# Substitutions in a minibinder against an IraD/Gp25-like protein

The target was an IraD/Gp25-like domain-containing protein from *Pseudoalteromonas*.

Target sequence: MALYSDINQRDMFSNHLVTDEESVQQALFNLFNTNKGERIFHPEYGLDIEHLLFELMDDEVAFDLRNRIHAAIINFEPRVQIKQLNVDMDHDNYTYPVTLLYSIKGLSDRTFTFTDSLTTKTN

Starting binder: MIEAIIKKIDKNGEEVKKTLKVPDTEEGFEELVEEVLDLIDDEEIRKIARESLERFYRRKKRGSRVLIGFFRDDGSLILVDVKRKRKKENN

Here is the predicted structure of the unmutated complex.
């Protein structure tokens, strides 16, 4: 600690937690914005949902989206412990809002929220 | 009418299903919310679930739906599927 000139342990702890949260948030953002096959060296990486967003909004599509998002998080973001994953169907805005409540394994018991809105590609 | 299908999947993979139907009114919806929140043992999970259910209720347009999935402390998974049932519902 003395060799680094960073003497505020409270600030260091806060920065570590924010940095880890930001890293996980960025990884989740990347996962939600990558379709399978888009990465040459990791063709399995991504959400397998693009085809669902071209379908008319209905109950089965929303359910399938939730299942695929759940599986993708488990497979590609192992730091995340899922506490709650919700998928809404919003016909007014042509979106499927997604809410994820999670904790980061091995860091703390704190929970964090990630949100995204998946826009339908029909009309 | 608002319909909720609740599935409970225990750690052994055994599944139990329950269906709730309530009037599409503030009183009916609150009854459904209390039933769902009674399944939740974590306060933060409860808070997020309530917010999701309230957003669903405010979307009075046909075709509204919300899917809520959370884990209980014993490791069981609860899946709650809430939608409005109407005439000429799209499949």
């Amino acid at each position: 600690m003395a060799l680094y000139s960073d003497i505020n342990q409270r600030d260091m702890f806060s920065n570590h937690l924010v940095t880890d949260e930001e890293s996980v948030q960025q990884a989740l953002f990347n996962l939600f914005n990558t379709n399978k096959g888009e990465r040459i060296f990791h063709p399995e990486y991504g959400l397998d949902i693009e085809h669902l967003l071209f379908e008319l909004m209905d109950d089965e599509v929303a359910f399938d989206l939730r299942n695929r998002i759940h599986a993708a998080i488990i497979n590609f973001e192992p730091r995340v412990q899922i506490k709650q994953l919700n998928v809404d169907m919003d016909h007014d805005n042509y979106t499927y809002p997604v809410t994820l409540l999670y904790s980061i394994k091995g860091l703390s018991d704190r929970t964090f929220t990630f949100t995204d809105s998946l826009t339908t590609k029909t009309n | 009418m608002i319909e909720a299908i609740i599935k409970k999947i225990d750690k052994n993979g055994e599944e139990v299903k329950k269906t709730l139907k309530v009037p599409d009114t503030e009183e009916g919806f609150e009854e459904l919310v209390e039933e769902v929140l009674d399944l939740i043992d974590d306060e933060e999970i409860r808070k997020i679930a309530r917010e999701s259910l309230e957003r669903f209720y405010r979307r009075k347009k046909r075709g509204s739906r919300v899917l809520i999935g959370f884990f209980r402390d014993d490791g069981s998974l609860i899946l709650v599927d809430v939608k409005r049932k109407r005439k000429k519902e799209n499949n």

All structures and binding outcomes described here were computed, not measured.

## Round 1: E44Q, A49T and G63A

The binder's Glu44 hydrogen-bonded to target Thr111, and the backbones of its Ala49 and Gly63 to target Gln84 and His91, respectively. The variant scored level with the starting design and was set aside. Gln44 added contact with target Leu101 and Thr49 bonded to Gln84, but Ala63 lost the His91 bond, so gains and losses may have cancelled.

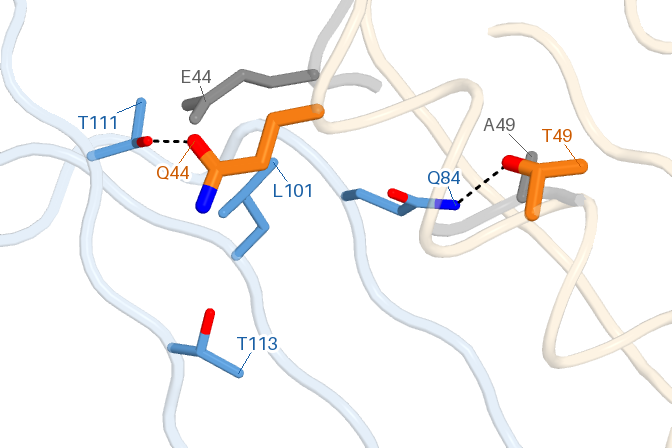
E44Q and A49T near target Gln84, Leu101 and Thr111, with old side chains gray, new ones orange and target residues blue. Only one of the repeated predictions is pictured each time, with dashes for its possible hydrogen bonds; a bond that most other predictions lack is treated as absent in the text.

## Round 2: K61S and F71Y

The binder's Lys61 rested against target Asp92, while Phe71 paired backbones with target Lys83. The modelled interaction got stronger, making this the best design so far. Ser61 made no lasting contact, but Tyr71 kept the pairing, lay against target Ile82 and hydrogen-bonded to target His70. Its added hydroxyl is a plausible cause, though neither substitution was tested alone.

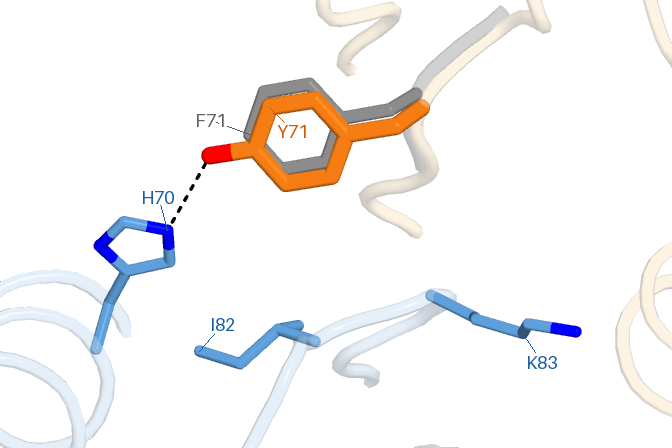
F71Y beside target His70, Ile82 and Lys83.

## Round 3: I48F and L67M

The binder's Ile48 touched target Gln84; Leu67 lay against target Ala62, Phe63 and Arg66 and paired with the Val87 backbone. The variant ranked far below the best design so far and was dropped. No reliable binding arrangement emerged, perhaps because the bulkier ring or longer methionine fitted poorly.

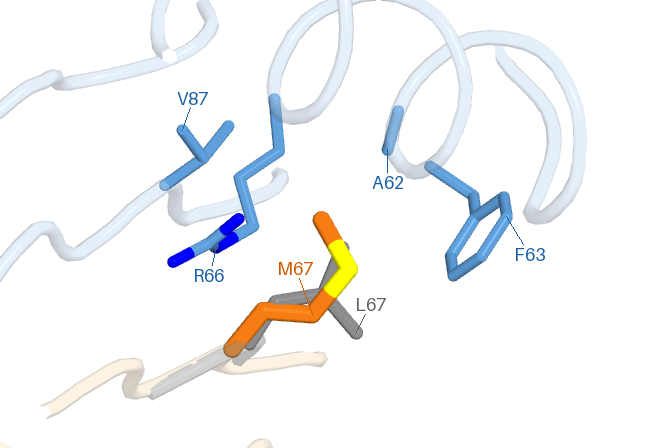
L67M near target Ala62, Phe63, Arg66 and Val87.

## Round 4: E44Q, A49T and V66A

Binder Glu44 and Ala49 still bonded to target Thr111 and Gln84, and binder Val66 touched target Asp88. This combination was computed to be favorable and became the best design so far. Gln44 moved against target Leu101, and Thr49 bonded to Gln84. Ala66 only grazed Asp88, possibly making room for that residue's new hydrogen bond with binder Ser52. Both the parent design and the third substitution differed from round 1, so V66A cannot take sole credit.

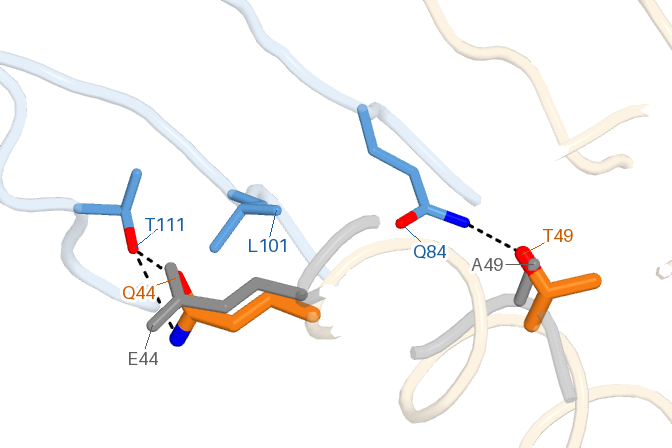
E44Q and A49T beside target Gln84, Leu101 and Thr111.

## Round 5: R65K and G69D

The binder's Arg65 formed a salt bridge with target Asp59 and touched target Phe63 and Met89; Gly69 made backbone bonds to target Leu85 and Asn86. The ranking was essentially unchanged, and neither substitution was kept. Lys65 preserved the bridge and Asp69 formed one with target Arg66, perhaps offset by lost contacts with Phe63 and Asn86.

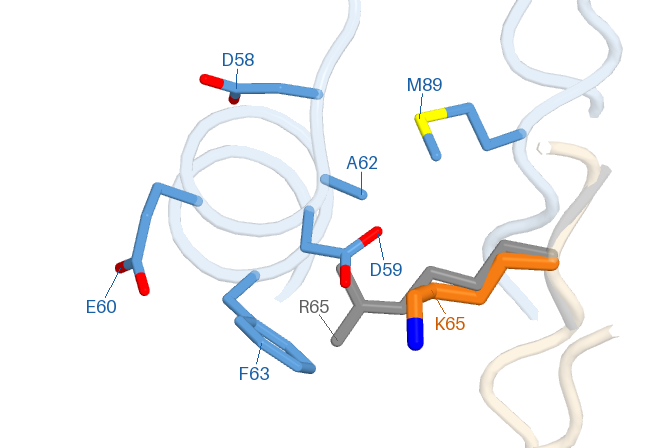
R65K near target Asp59, Phe63 and Met89.

## Round 6: I5T, G63A and R65Y

Binder Ile5 had no stable target contact, Gly63 skimmed target Met89 and His91, and Arg65 bridged to target Asp59. The variant scored above the best design so far and replaced it. Thr5 stayed uninvolved, Ala63 settled against His91, and Tyr65 covered target Asp59, Ala62 and Met89. Binder Asp42 also gained a salt bridge to target Lys83. Together these may have outweighed the lost arginine bridge.

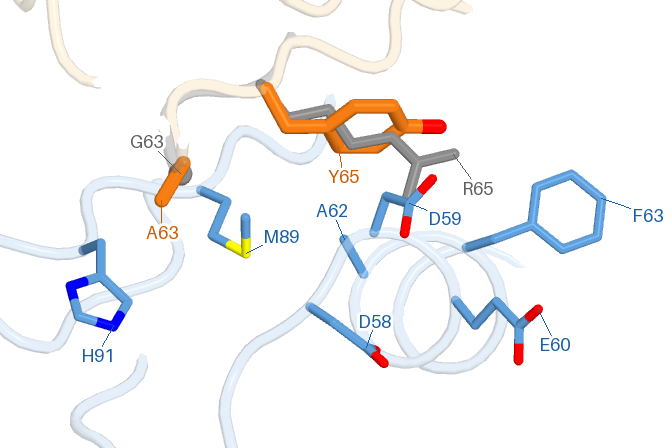
R65Y and G63A near target Asp59, Ala62, Met89 and His91.

## Round 7: Q44R and R59E

Binder Gln44 now only brushed target Gln84, Leu101 and Thr111, whereas Arg59 formed salt bridges with target Asp88 and Asp90. The pair was computed to be strongly unfavorable and was discarded. Arg44 bonded to the Thr111 backbone, but Glu59 brought negative charge close to target Asp90 and Asp92. Replacing attraction with repulsion was the likely cost.

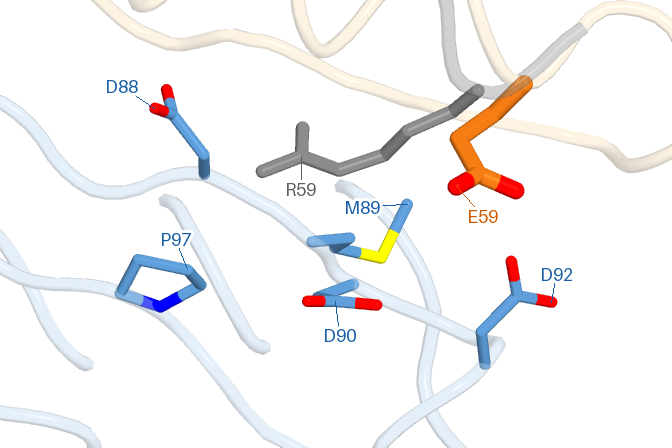
R59E facing target Asp88, Asp90 and Asp92.

## Round 8: I48T and L67V

Binder Ile48 lay against target Gln84 and Leu101, and Leu67 against target Phe63 and Arg66. The variant tied with the best design so far, which stayed. Thr48 hydrogen-bonded to Gln84 and still reached Leu101, while Val67 kept leucine's partners. Both sites apparently tolerated smaller, branched side chains.

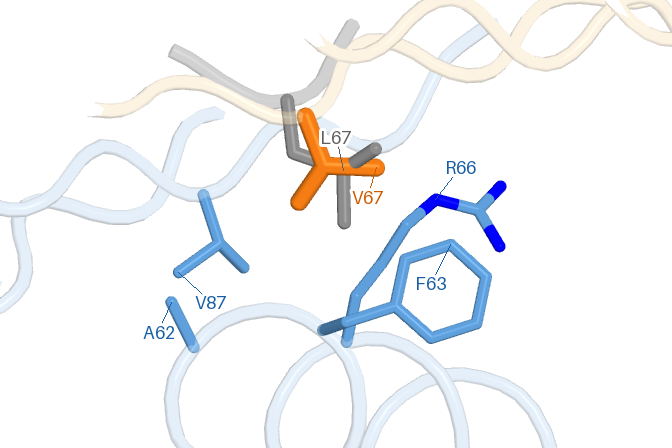
L67V near target Phe63, Arg66 and Val87.

## Round 9: Y65R, V80I and D81V

Binder Tyr65 covered target Asp59, Ala62 and Met89; Val80 and Asp81 had no persistent target partners. Predicted binding held steady, and the substitutions were not adopted. Ile80 and Val81 remained uninvolved. Arg65 regained the Asp59 bridge, but the binder lost bridges to target Lys83 and from Arg59 to target Asp88, suggesting an even trade.

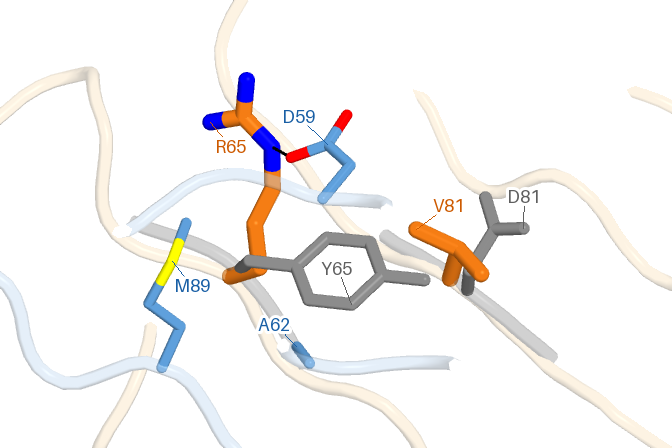
Y65R and D81V, with target Asp59, Ala62 and Met89.

## Round 10: Q44L, L67M and G69S

Binder Gln44 touched the target lightly, while Leu67 and Gly69 paired backbones with target Val87 and Leu85. The variant ranked far lower and was abandoned, with no dependable model of the complex. Met67, shared with round 3, was a suspect, although it was never tested alone.

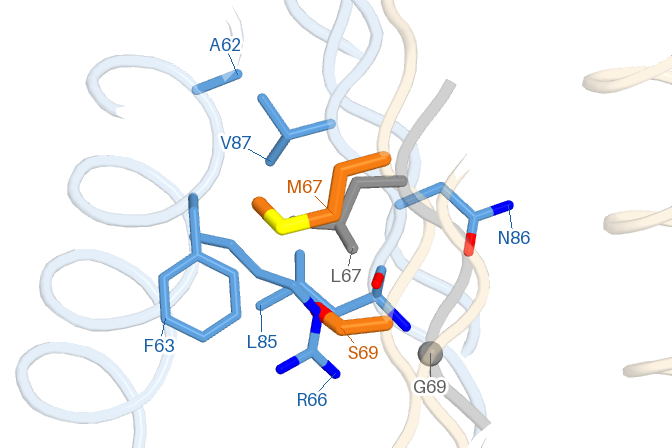
L67M and G69S laid onto the earlier design's pose, near target Phe63, Arg66, Leu85 and Val87.

## Round 11: D41S, Y65R and D81V

Binder Asp41 and Asp81 lacked lasting target contacts, and Tyr65 lay over target Asp59, Ala62 and Met89. The result was another tie, so nothing was carried forward. Ser41 found no partner, Arg65 bridged to Asp59, and Val81 reached target Phe63. Binder Arg59 again released target Asp88, possibly balancing those gains.

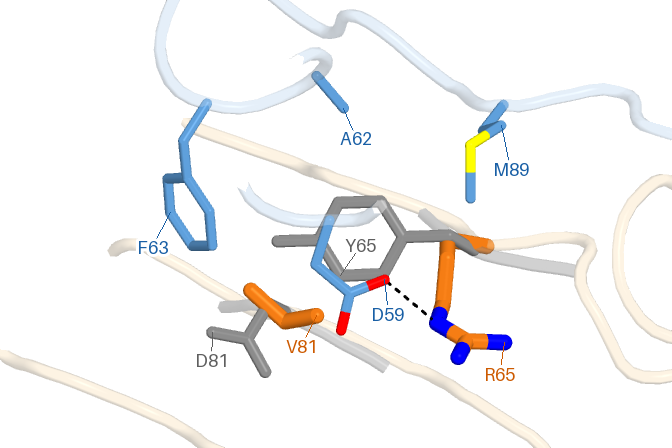
Y65R and D81V near target Asp59, Phe63 and Met89.

## Round 12: D42E and S52R

Binder Asp42 bridged to target Lys83, and Ser52 hydrogen-bonded to target Asp88. The modelled interaction got much weaker, and the pair was rejected. Glu42 kept its bridge and Arg52 formed one with Asp88, but the binder shifted, and its Arg55 and Arg59 both lost Asp88. The long newcomer may have displaced them.

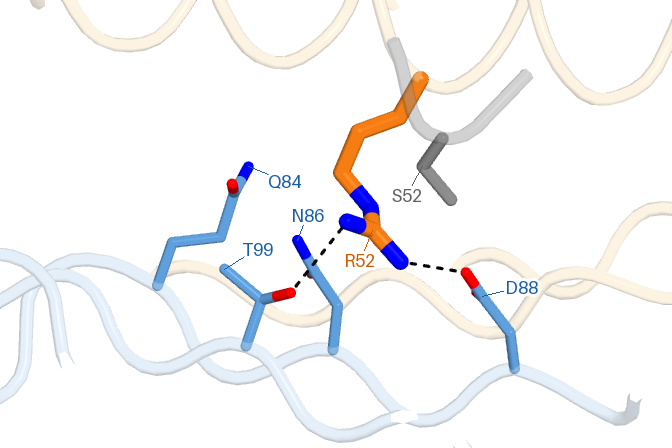
S52R near target Asn86, Asp88 and Thr99.

## Round 13: R55G and Y65W

Binder Arg55 bridged to target Asp88, and Tyr65 touched target Asp59, Ala62 and Met89. The variant scored far below the best design so far and was dropped. Trp65 additionally reached target Phe63, but Gly55 made no lasting contact and binder Arg59 also lost Asp88. Leaving that aspartate without either arginine probably hurt, and glycine may have loosened the helix.

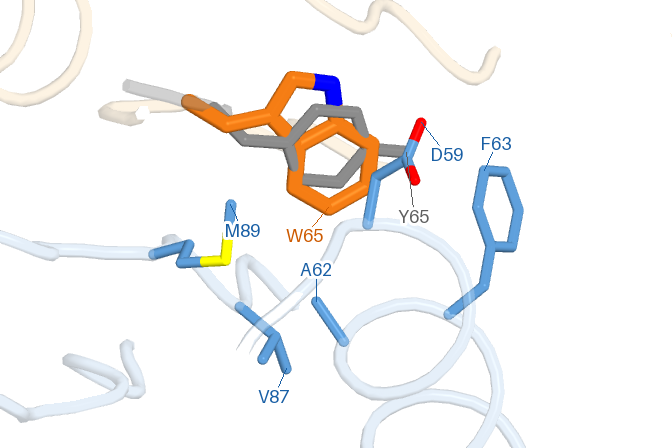
Y65W near target Asp59, Ala62, Phe63 and Met89.

## Round 14: K47R, Y65R and D81V

Binder Lys47 and Asp81 had no regular target partners, while Tyr65 rested on target Asp59, Ala62 and Met89. The ranking hardly moved, and the best design so far remained. Arg47 stayed uninvolved, Val81 grazed target Phe63, and Arg65 took over the Asp59 bridge from binder Lys83. Binder Arg55 lost target Asp88, apparently tolerable while Arg59 still held it.

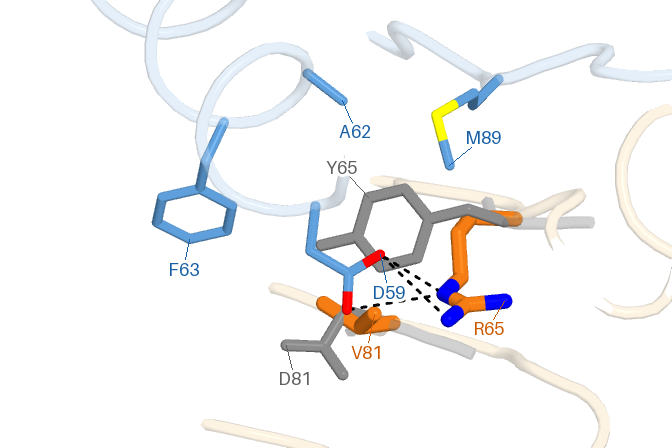
Y65R and D81V, with target Asp59, Ala62, Phe63 and Met89.

## Round 15: S52N and Y65T

Binder Ser52 bonded to target Asp88, and Tyr65 both touched target Met89 and paired with its backbone. The pair was computed to be neutral and was not retained. Asn52 bonded to target Asn86 and Asp88, though binder Arg55 lost its bridge. Thr65 kept the Met89 pairing, suggesting that an aromatic ring was not essential.

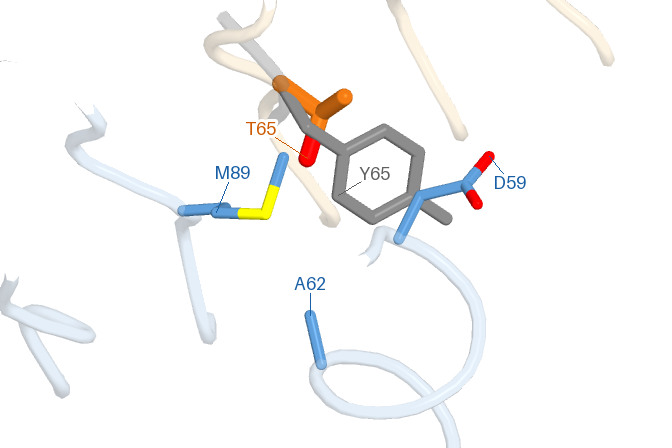
Y65T near target Asp59, Ala62 and Met89.

## Round 16: S52W and F70N

Binder Ser52 bonded to target Asp88, and Phe70 leaned on target Gln84. The variant ranked much lower and was discarded. The binder sat differently, with Trp52 against target Asn86 and Asn70 out of steady contact. Bulk at position 52 may again have interfered, though losing the phenylalanine could also have mattered.

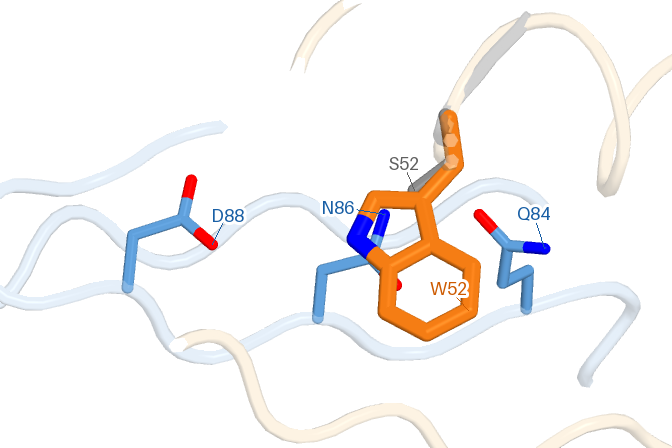
S52W near target Gln84, Asn86 and Asp88, with the old binder laid onto the new pose.

## Round 17: K18M, E26P and R86K

Binder Lys18, Glu26 and Arg86, in a strand, helix and loop respectively, made no sustained target contacts. The variant scored about the same and was not kept. The replacements made none either, which probably explains the indifference.

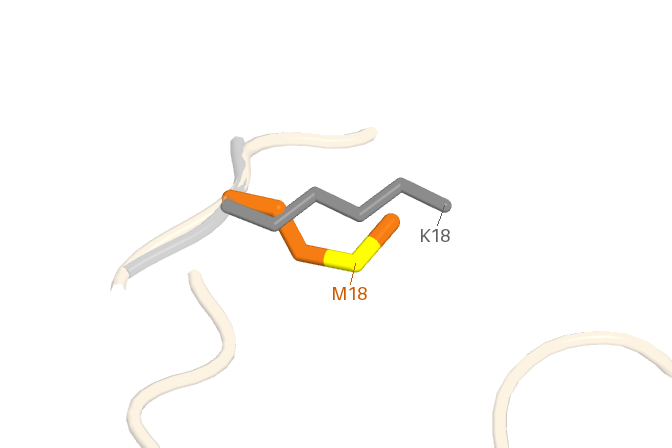
K18M, with no target residue close enough to be drawn.

## Round 18: D42E, R59K and Y71R

Binder Asp42 bridged to target Lys83, Arg59 bridged to target Asp88 and Asp90, and Tyr71 engaged target His70 and Ile82. The modelled interaction got weaker, and the substitutions were rejected. Glu42 kept its bridge, Lys59 held only Asp90, and Arg71 retained only its backbone pairing. Since rounds 9 and 11 tolerated losing the Arg59–Asp88 bridge, the missing tyrosine contacts seem the likelier cause.

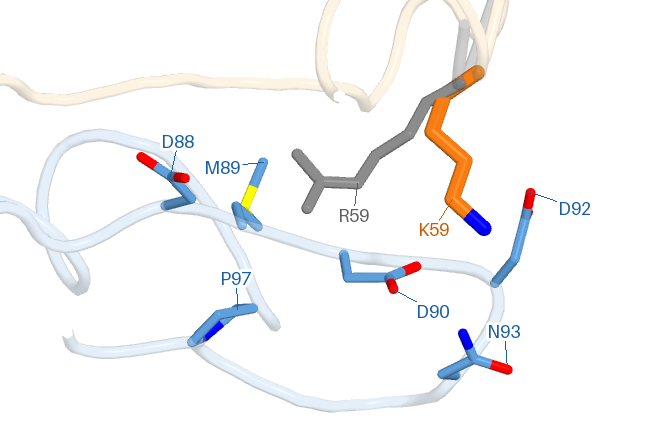
R59K near target Asp88, Asp90 and Asp92.

## The final design

The round 6 design was best overall and ranked far above the start, with a confidently predicted interface. It carried I5T, E44Q, A49T, K61S, G63A, R65Y, V66A and F71Y.

Final binder: MIEATIKKIDKNGEEVKKTLKVPDTEEGFEELVEEVLDLIDDEQIRKITRESLERFYRRKSRASYALIGFYRDDGSLILVDVKRKRKKENN

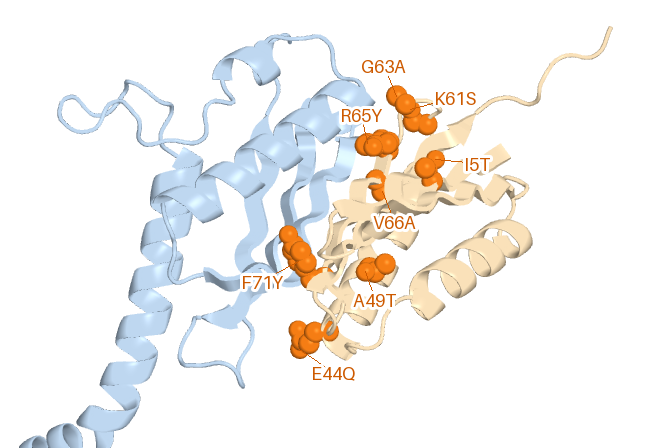
The final complex, with the target pale blue, the binder pale orange and side chains that differ from the start as orange spheres.

## What this target wants

The predictions favor a binder strand whose positions 65, 67, 69 and 71 pair with the backbones of target Met89, Val87, Leu85 and Lys83. Along it, they favor tyrosine at 71, reaching target His70 and Ile82, and leucine or valine at 67, against target Phe63 and Arg66. Position 65 accepts tyrosine, arginine, lysine or threonine.

On the binder's adjoining helix, they favor arginines at 55 and 59 facing target Asp88 and Asp90, a small polar residue at 52, and isoleucine or threonine at 48. The best design also has binder Thr49 bonded to target Gln84, and small alanines at 63 and 66.

Because substitutions came in groups, the warnings are inferences. The predictions argue against negative charge at binder position 59, glycine at 55, bulk at 48 or 52, methionine at 67, and leaving target Asp88 without both of its arginine partners.